# Shaping a minibinder for ribosomal protein bS6

The target is the bacterial small ribosomal subunit protein bS6.

Target sequence: MAKVTANYEVVYIVDPAQGEESIAAMVAKFKALAEQHGSAVEVEEWGARKLAYPINYKNDGYYVLMTFTSGPEFPKELDRVLGITEGVMRSMIVCKGE

Starting binder sequence: GKTFMLELVEIDDDGDSYYYFNDDDEDKYLKVRFYEDEDEDGYYITADVYFYDGDDELLYEKTIEEKFKTETELLFYVLTTIFQ

Backbone model:
Amino acid sequence: MAKVTANYEVVYIVDPAQGEESIAAMVAKFKALAEQHGSAVEVEEWGARKLAYPINYKNDGYYVLMTFTSGPEFPKELDRVLGITEGVMRSMIVCKGE
Amino acid sequence: GKTFMLELVEIDDDGDSYYYFNDDDEDKYLKVRFYEDEDEDGYYITADVYFYDGDDELLYEKTIEEKFKTETELLFYVLTTIFQ
């Protein structure tokens, strides 16, 4: 069965007010989700950084990069989950191709 | 929060990267020329960024002089600047 897979990178910003424990749980949750639906999952926590512009009057965010390989349906689901997860301030998903 | 969804569709012969947004029927895109160099703190990336609408009209242009370690990091910075 032929599969159309591609390499993806997602960067998301978590509000640091969530706390270290909550941030760790979110990172683990998104990683596990990617492992269930794709492969070659890697997570790199960039940590707290100043935002280029304030988001909801916040000047700091906790940045996380996750890379993975999947078919096209998982990034749509990941977008939805990121959008409804409390504390996620902003995200970007980039399809890098095969 | 807002998720940006992009696809890298082409790197042309001049080295320009083309990222298309996954939105409606509009074929808006970024054309990005990345520059790679090295200083005392190591390897870094800067860029020229052009944002076009579906009729190839320039909507936004910025030279990114800030230093980044990866293209994806720079791209995220640019998008948060354009669509704050």
């Amino acid at each position: 069965m032929a599969k159309v897979t591609a390499n993806y990178e997602v960067v998301y910003i978590v509000d640091p007010a969530q706390g270290e424990e909550s941030i760790a749980a979110m990172v683990a949750k998104f990683k596990a989700l990617a492992e269930q639906h794709g492969s070659a999952v890697e997570v790199e926590e960039w940590g707290a950084r100043k935002l280029a512009y304030p988001i909801n009057y916040k000047n700091d965010g906790y940045y996380v990069l996750m890379t993975f390989t999947s078919g096209p349906e998982f990034p749509k689901e990941l977008d939805r989950v990121l959008g409804i997860t409390e504390g996620v301030m902003r995200s970007m998903i980039v399809c890098k191709g095969e | 929060g807002k998720t940006f969804m992009l696809e890298l569709v082409e790197i042309d012969d001049d080295g320009d990267s083309y990222y298309y947004f996954n939105d409606d029927d509009e074929d808006k895109y970024l054309k990005v020329r990345f520059y790679e160099d090295e200083d005392e703190d190591g390897y870094y990336i800067t860029a020229d960024v052009y944002f076009y609408d579906g009729d190839d009209e320039l909507l936004y242009e910025k030279t990114i002089e800030e230093k980044f370690k990866t293209e994806t990091e720079l791209l995220f910075y640019v998008l948060t600047t354009i669509f704050q």

All structures and outcomes here are computed predictions, with no experiment behind them.

## The first strand and its surroundings

The first design combines T3L, in the binder's first strand, with Q84V at its tail, and is predicted to bind worse. Leucine still rests against the target's D79 and S91, but lacks the hydroxyl that hydrogen bonded to them and loses touch with I93. Valine gives up the tail's contact with target Y53. Either loss could matter, and the starting sequence remains the template, the design that new mutations are made on.

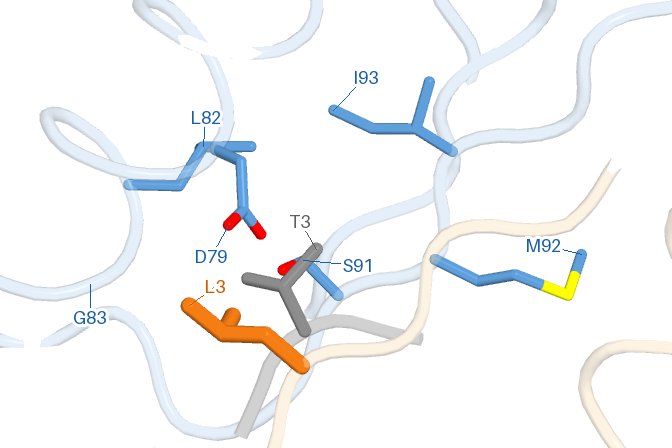
T3L near D79, S91 and I93, with the old side chain in gray, the new one in orange and target residues in blue. In every panel, a dashed line is a polar contact in that particular model; the description keeps to bonds found in a majority of the models.

With E7V in the first strand and Y19I in the second, the modelled interaction gets far weaker. The original residues lie against the target's C95 and V94, respectively. The variant cannot be placed reliably, so what its branched side chains do there is unknown.

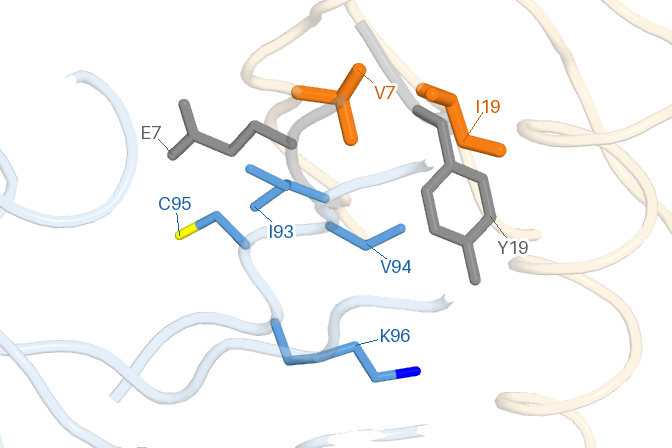
E7V and Y19I, laid onto the template's pose beside target V94 and C95.

N22D in a loop and T81S in the helix leave predicted binding about the same, and neither is kept. Position 22 has no consistent contact in either form, while serine meets target Y53 as threonine did, suggesting that the methyl group adds little.

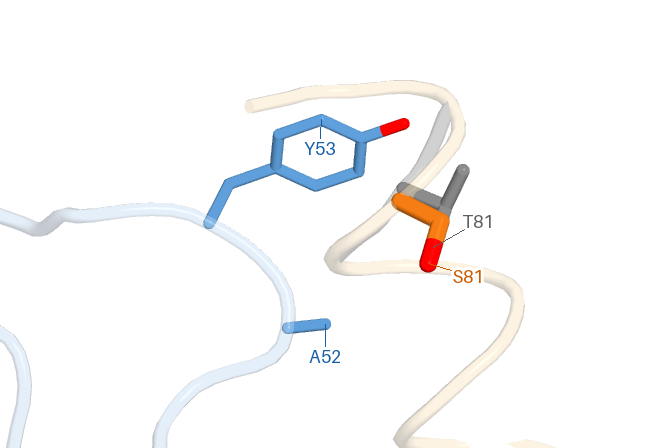
T81S beside the target's A52 and Y53.

Next come G1S at the N-terminus and M5L in the first strand, and the modelled interface improves. Methionine touched the target's P75, D79 and I93, whereas leucine sits against K76 and I93. Its compact shape may suit this spot between helix and strand, though the new serine, which only grazes target R90, could contribute. Binder T3 loses its S91 contacts and its packing against D79, but keeps the D79 hydrogen bond. Both mutations enter the template.

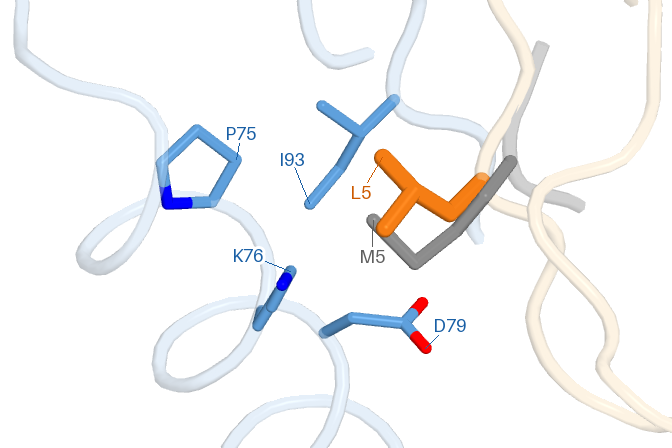
M5L among target P75, K76, D79 and I93.

Together, K2I just before the strand and F4W within it are predicted to be harmless, with no real gain. Lysine hydrogen bonded to the target backbone at G83 and V88, while isoleucine leans on R90. Tryptophan keeps phenylalanine's contact with target M92 and also reaches R90. Gains and losses may cancel, and the template stays as it is.

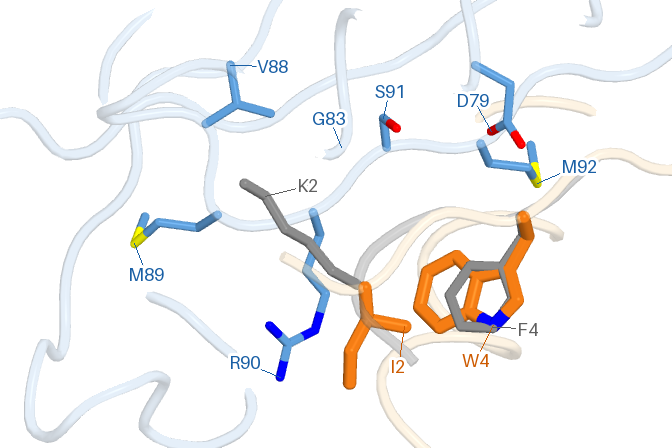
K2I and F4W with target G83, V88, R90 and M92.

## Where the helix and strand meet the target

Pairing K2V with the helix mutation E73W makes the modelled interaction much weaker. Tryptophan spreads over the target's V11, W46 and Y63, but cannot replace glutamate's salt bridge to R49. Valine trades contacts much as the tolerated isoleucine did, so the missing salt bridge is the likelier cause.

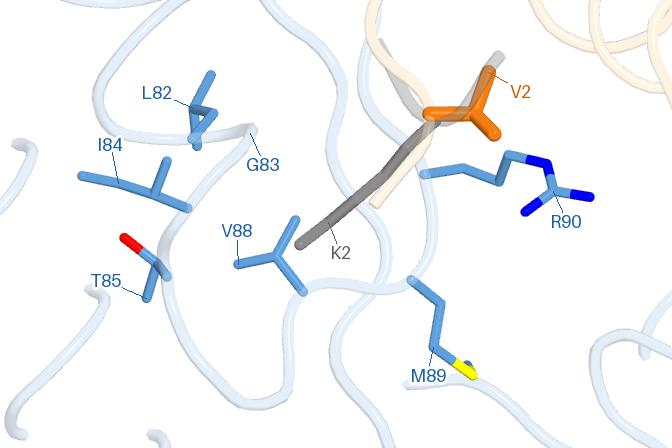
K2V near target G83, V88, M89 and R90.

A design with E73K and Y77F, both in the helix, is predicted to bind far worse. The new side chains still touch target W46 and A52, respectively, but the salt bridge is gone. Putting a positive charge near the target's R49 probably costs more than removing tyrosine's hydroxyl.

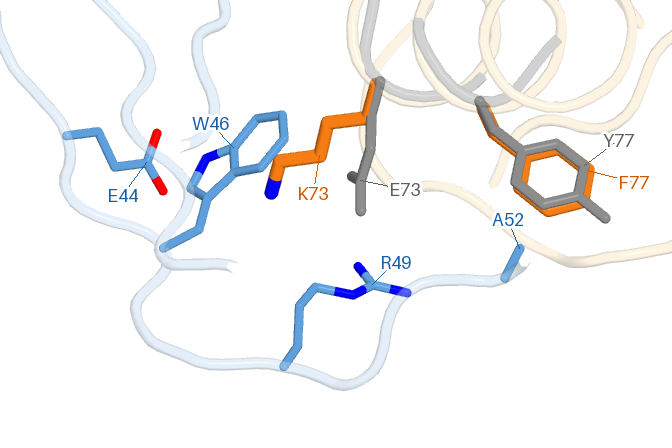
E73K and Y77F alongside target W46, R49 and A52.

E7Q in the strand and L75I in the helix are predicted to be harmful as a pair. Glutamine preserves the contact with target C95. Leucine spanned target M92 and V94, whereas isoleucine, branching closer to the backbone, reaches only M92. That change in fit, or the lost charge at position 7, may outweigh new contacts from binder L6 and L8 to target M92 and K96.

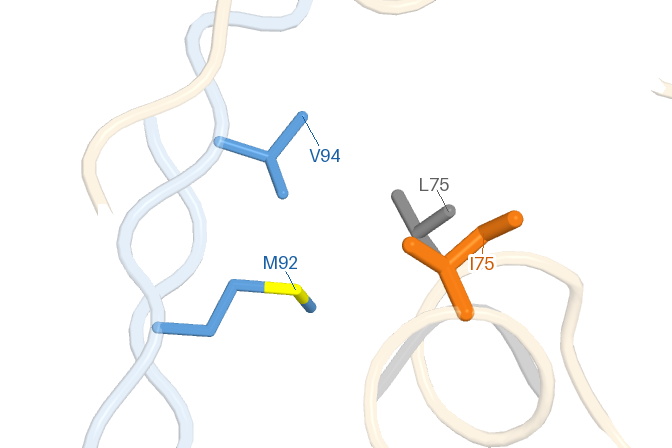
L75I next to target M92 and V94.

When T3R in the strand accompanies Y77I in the helix, the modelled interface deteriorates. Arginine forms a salt bridge with target D79, hydrogen bonds to its backbone and touches G83. Position 77 shifts from target A52 to Y53, while binder L5 loses target K76 and binder L6 gains V94. These exchanges offer no clear explanation, but they show that an added salt bridge does not guarantee a better prediction.

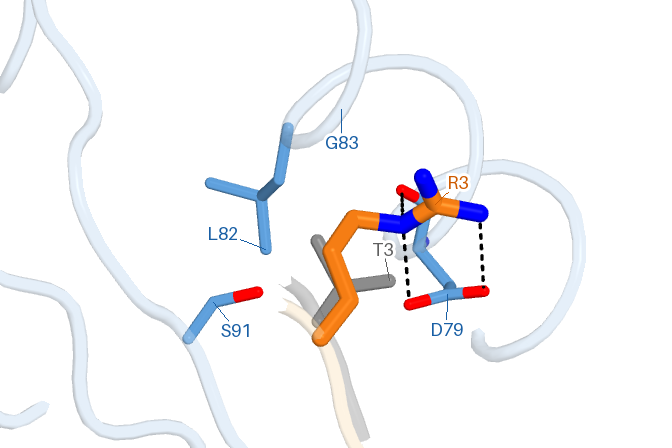
T3R with target D79, L82, G83 and S91.

K2V returns alongside E73H, and the design is predicted to bind worse. Valine again swaps lysine's side-chain hydrogen bonds for contact with target R90. Histidine stays against target W46 without bridging to R49, which again suggests that position 73 needs its negative charge.

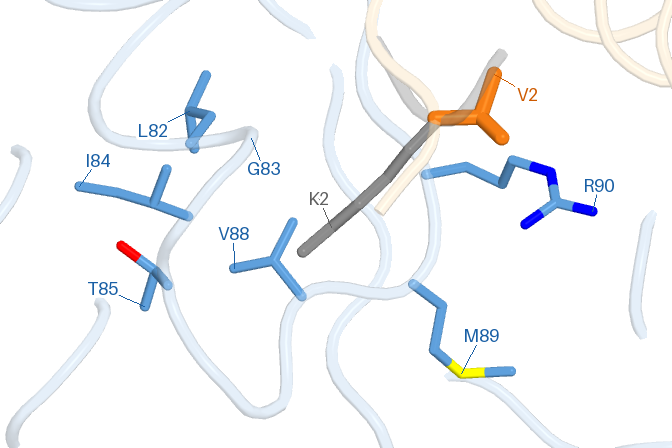
K2V beside the target stretch that includes G83, V88 and R90.

Combining F4W with Y77I weakens the modelled interaction. Tryptophan adds its contact with target R90, but isoleucine leaves A52 and finds no lasting partner. Binder K69 also ends up near the like-charged target R49. Y77I has now appeared in two weaker designs, making it the more plausible cause, though it is not tested alone.

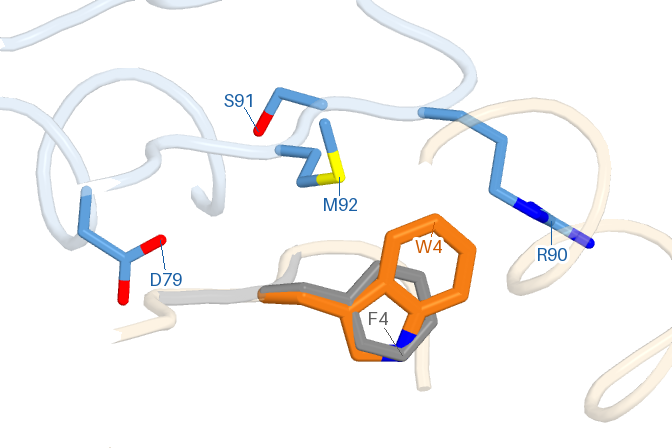
F4W near target R90, S91 and M92.

The helix mutations E73R and L75Q give a design predicted to bind much worse. No dependable arrangement of the complex emerges. Judging from the template, arginine would face the target's positive R49, and glutamine would bring a polar amide to the hydrophobic M92 and V94.

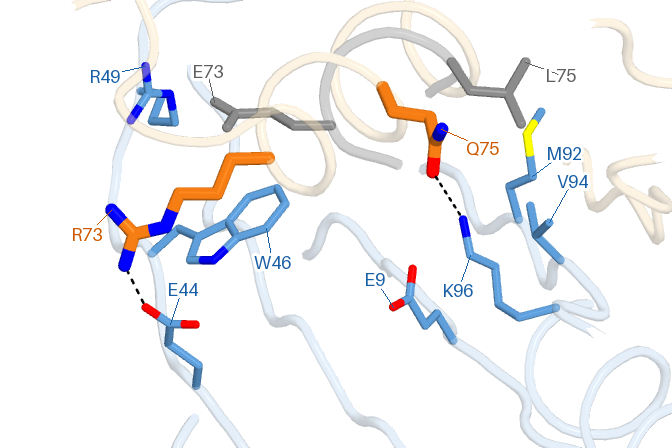
E73R and L75Q with target W46, R49, M92 and V94.

## The fourth strand and the middle of the helix

Y43P in the fourth strand and L74V in the helix leave the modelled interaction essentially unchanged. Neither position engages the target consistently, before or after, which may explain the tolerance. Binder K2 picks up a hydrogen bond to the backbone of target L82, but the mutations are not carried forward.

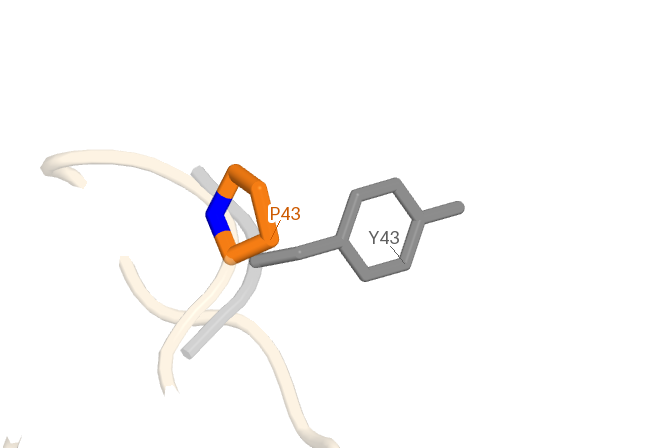
Y43P, with no target residue near enough to show.

With the helix neighbors L75E and F76M, the modelled interface deteriorates sharply, and the binder's placement becomes uncertain. In the template, F76 covers a broad patch formed by the target's V11, I13, Y63, R90, S91 and M92. A flexible methionine may cover it less well than a flat ring, while glutamate at 75 would put a charge against hydrophobic side chains.

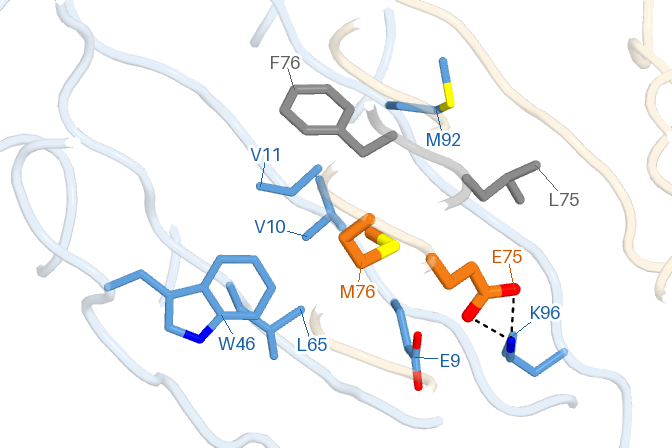
F76M and L75E near target E9, V11, W46 and M92.

## Along the paired strands and across to the helix

K2E and L8Y, at opposite ends of the first strand, are together predicted to be very harmful. Tyrosine retains the backbone hydrogen bond to target C95. Glutamate gives up lysine's bonds to target G83 and V88 for a salt bridge with R90, and binder L6 gains contacts with M92 and V94. A negative charge may sit poorly near the backbone carbonyls that lysine reached, but the contacts alone do not explain so large a drop.

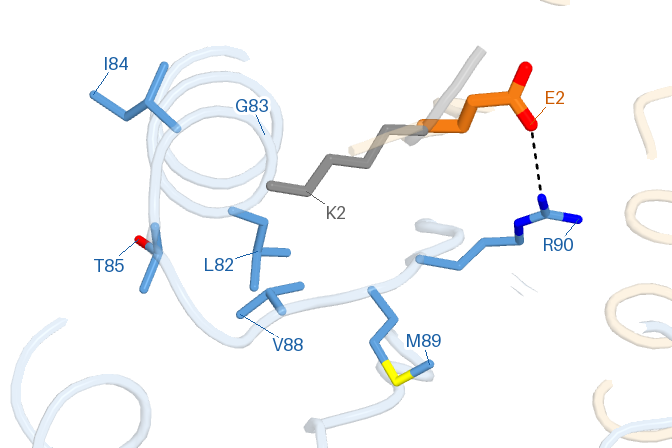
K2E with target G83, V88, M89 and R90.

After L6K in the strand and T81L in the helix, the modelled interaction is far weaker. In the template, L6 pairs through its backbone with target I93 and C95, while T81 only brushes Y53. A charge in the middle of the paired strand may be disruptive, though there is no trustworthy structure of the new complex to confirm it.

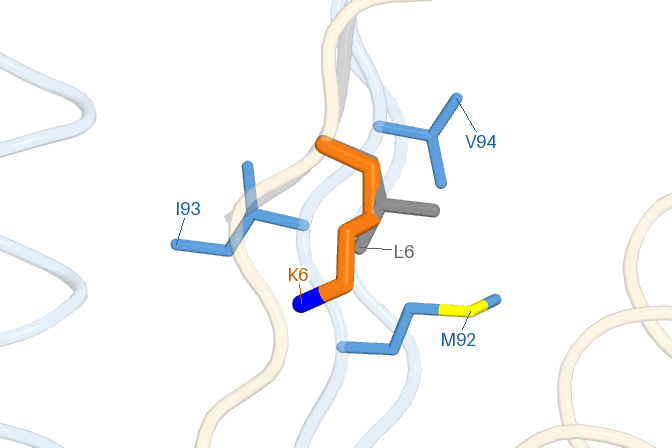
L6K beside target M92, I93 and V94.

L6W in the strand plus T72K in the helix is also predicted to bind far worse. The binder's position on the target is unresolved. Tryptophan might crowd the strand pairing, and lysine, despite its complementary charge, may be too long to reproduce threonine's close hydrogen bond with target E9.

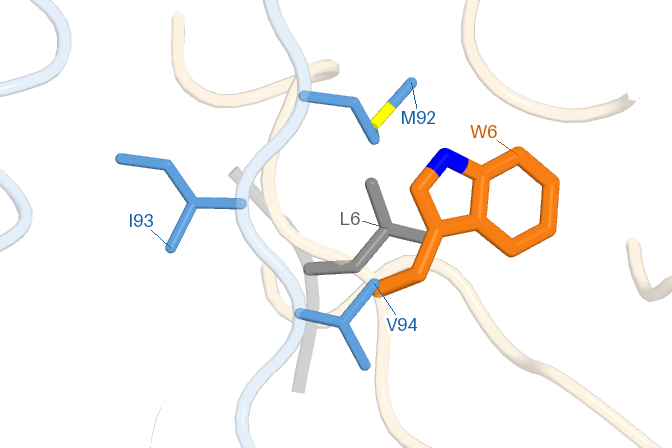
L6W next to target M92, I93 and V94.

Introducing F4T in the strand and T72W in the helix greatly weakens the modelled interaction. The new contacts cannot be read with any confidence. Threonine removes the ring that lay against target M92, and tryptophan puts a bulky group where a small hydroxyl-bearing residue met E9, so either could be responsible.

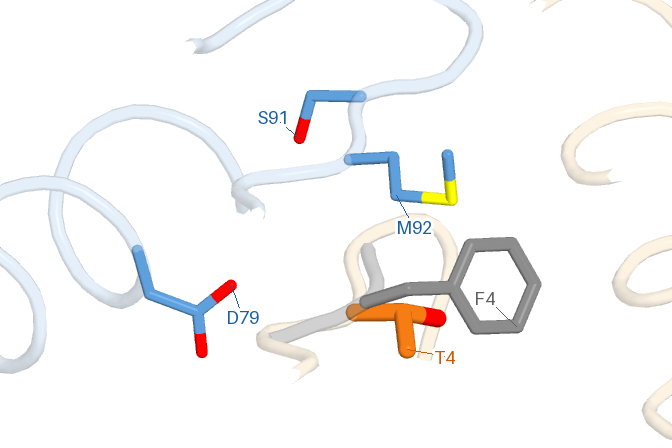
F4T near target D79, S91 and M92.

F4W paired with the helix mutation T80L is predicted to bind better. Threonine only skimmed the target's Y53 and R90, whereas leucine settles against I13 and R90 and makes a backbone hydrogen bond to Y53. Tryptophan touches target R90 and M92 with the strand pairing intact, and binder L5 gains P75. Since F4W brought no net gain with other partners, leucine's longer hydrophobic reach plausibly matters, but the two effects are not separated. Both mutations join the template.

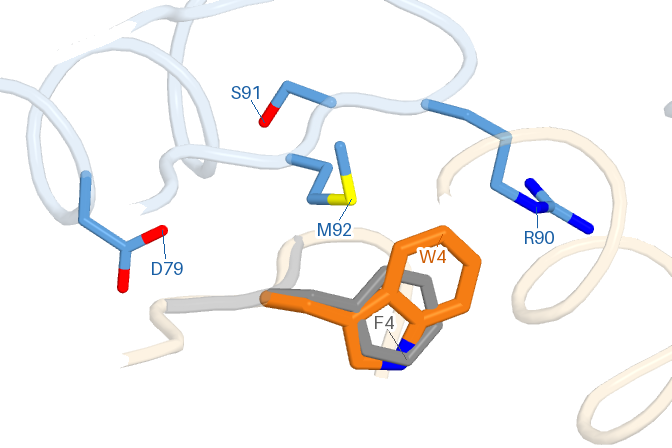
F4W among target D79, R90, S91 and M92.

## What bS6 wants from a binder

The best design overall carries G1S, F4W, M5L and T80L. It is predicted to bind far better than the starting sequence, and its interface is modelled with confidence.

Final binder sequence: SKTWLLELVEIDDDGDSYYYFNDDDEDKYLKVRFYEDEDEDGYYITADVYFYDGDDELLYEKTIEEKFKTETELLFYVLLTIFQ

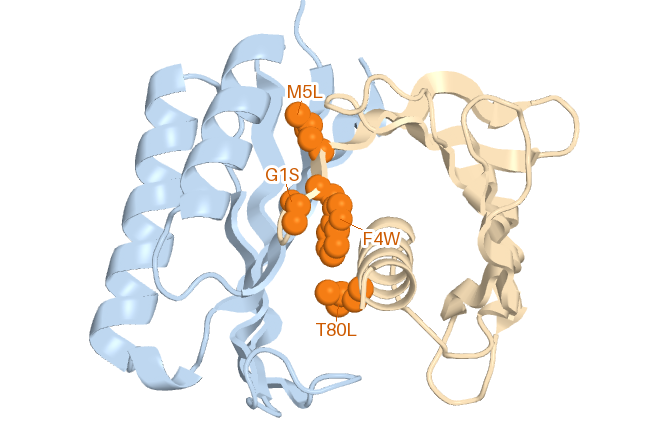
The final complex, with the target in pale blue, the binder in pale orange and side chains that differ from the start as orange spheres.

The predictions favor a binder strand whose backbone, at positions 2, 4, 6 and 8, pairs with the target's S91, I93 and C95. Along it, the preferred side chains are a small hydrogen bonding residue at 3 for target D79, an aromatic ring at 4 over M92, and leucines at 5 and 6. Lysine at 2 reaches the target backbone, although isoleucine is tolerated alongside W4.

On the helix, they favor threonine at 72 for target E9 and an acidic residue at 73 for R49. A hydrophobic face follows, with binder L75 and L79 on target M92, binder F76 across the patch around V11, I13 and Y63, and binder L80 against I13 and R90.

Because every mutation comes with a partner, the warnings are inferences. The predictions argue against removing the negative charge at 73, making 75 polar, placing bulky or positive residues at 6 or 72, and using isoleucine at 77. They also caution against judging a mutation by its new contacts alone, since designs that gain a salt bridge at binder position 2 or 3 are still predicted to bind worse.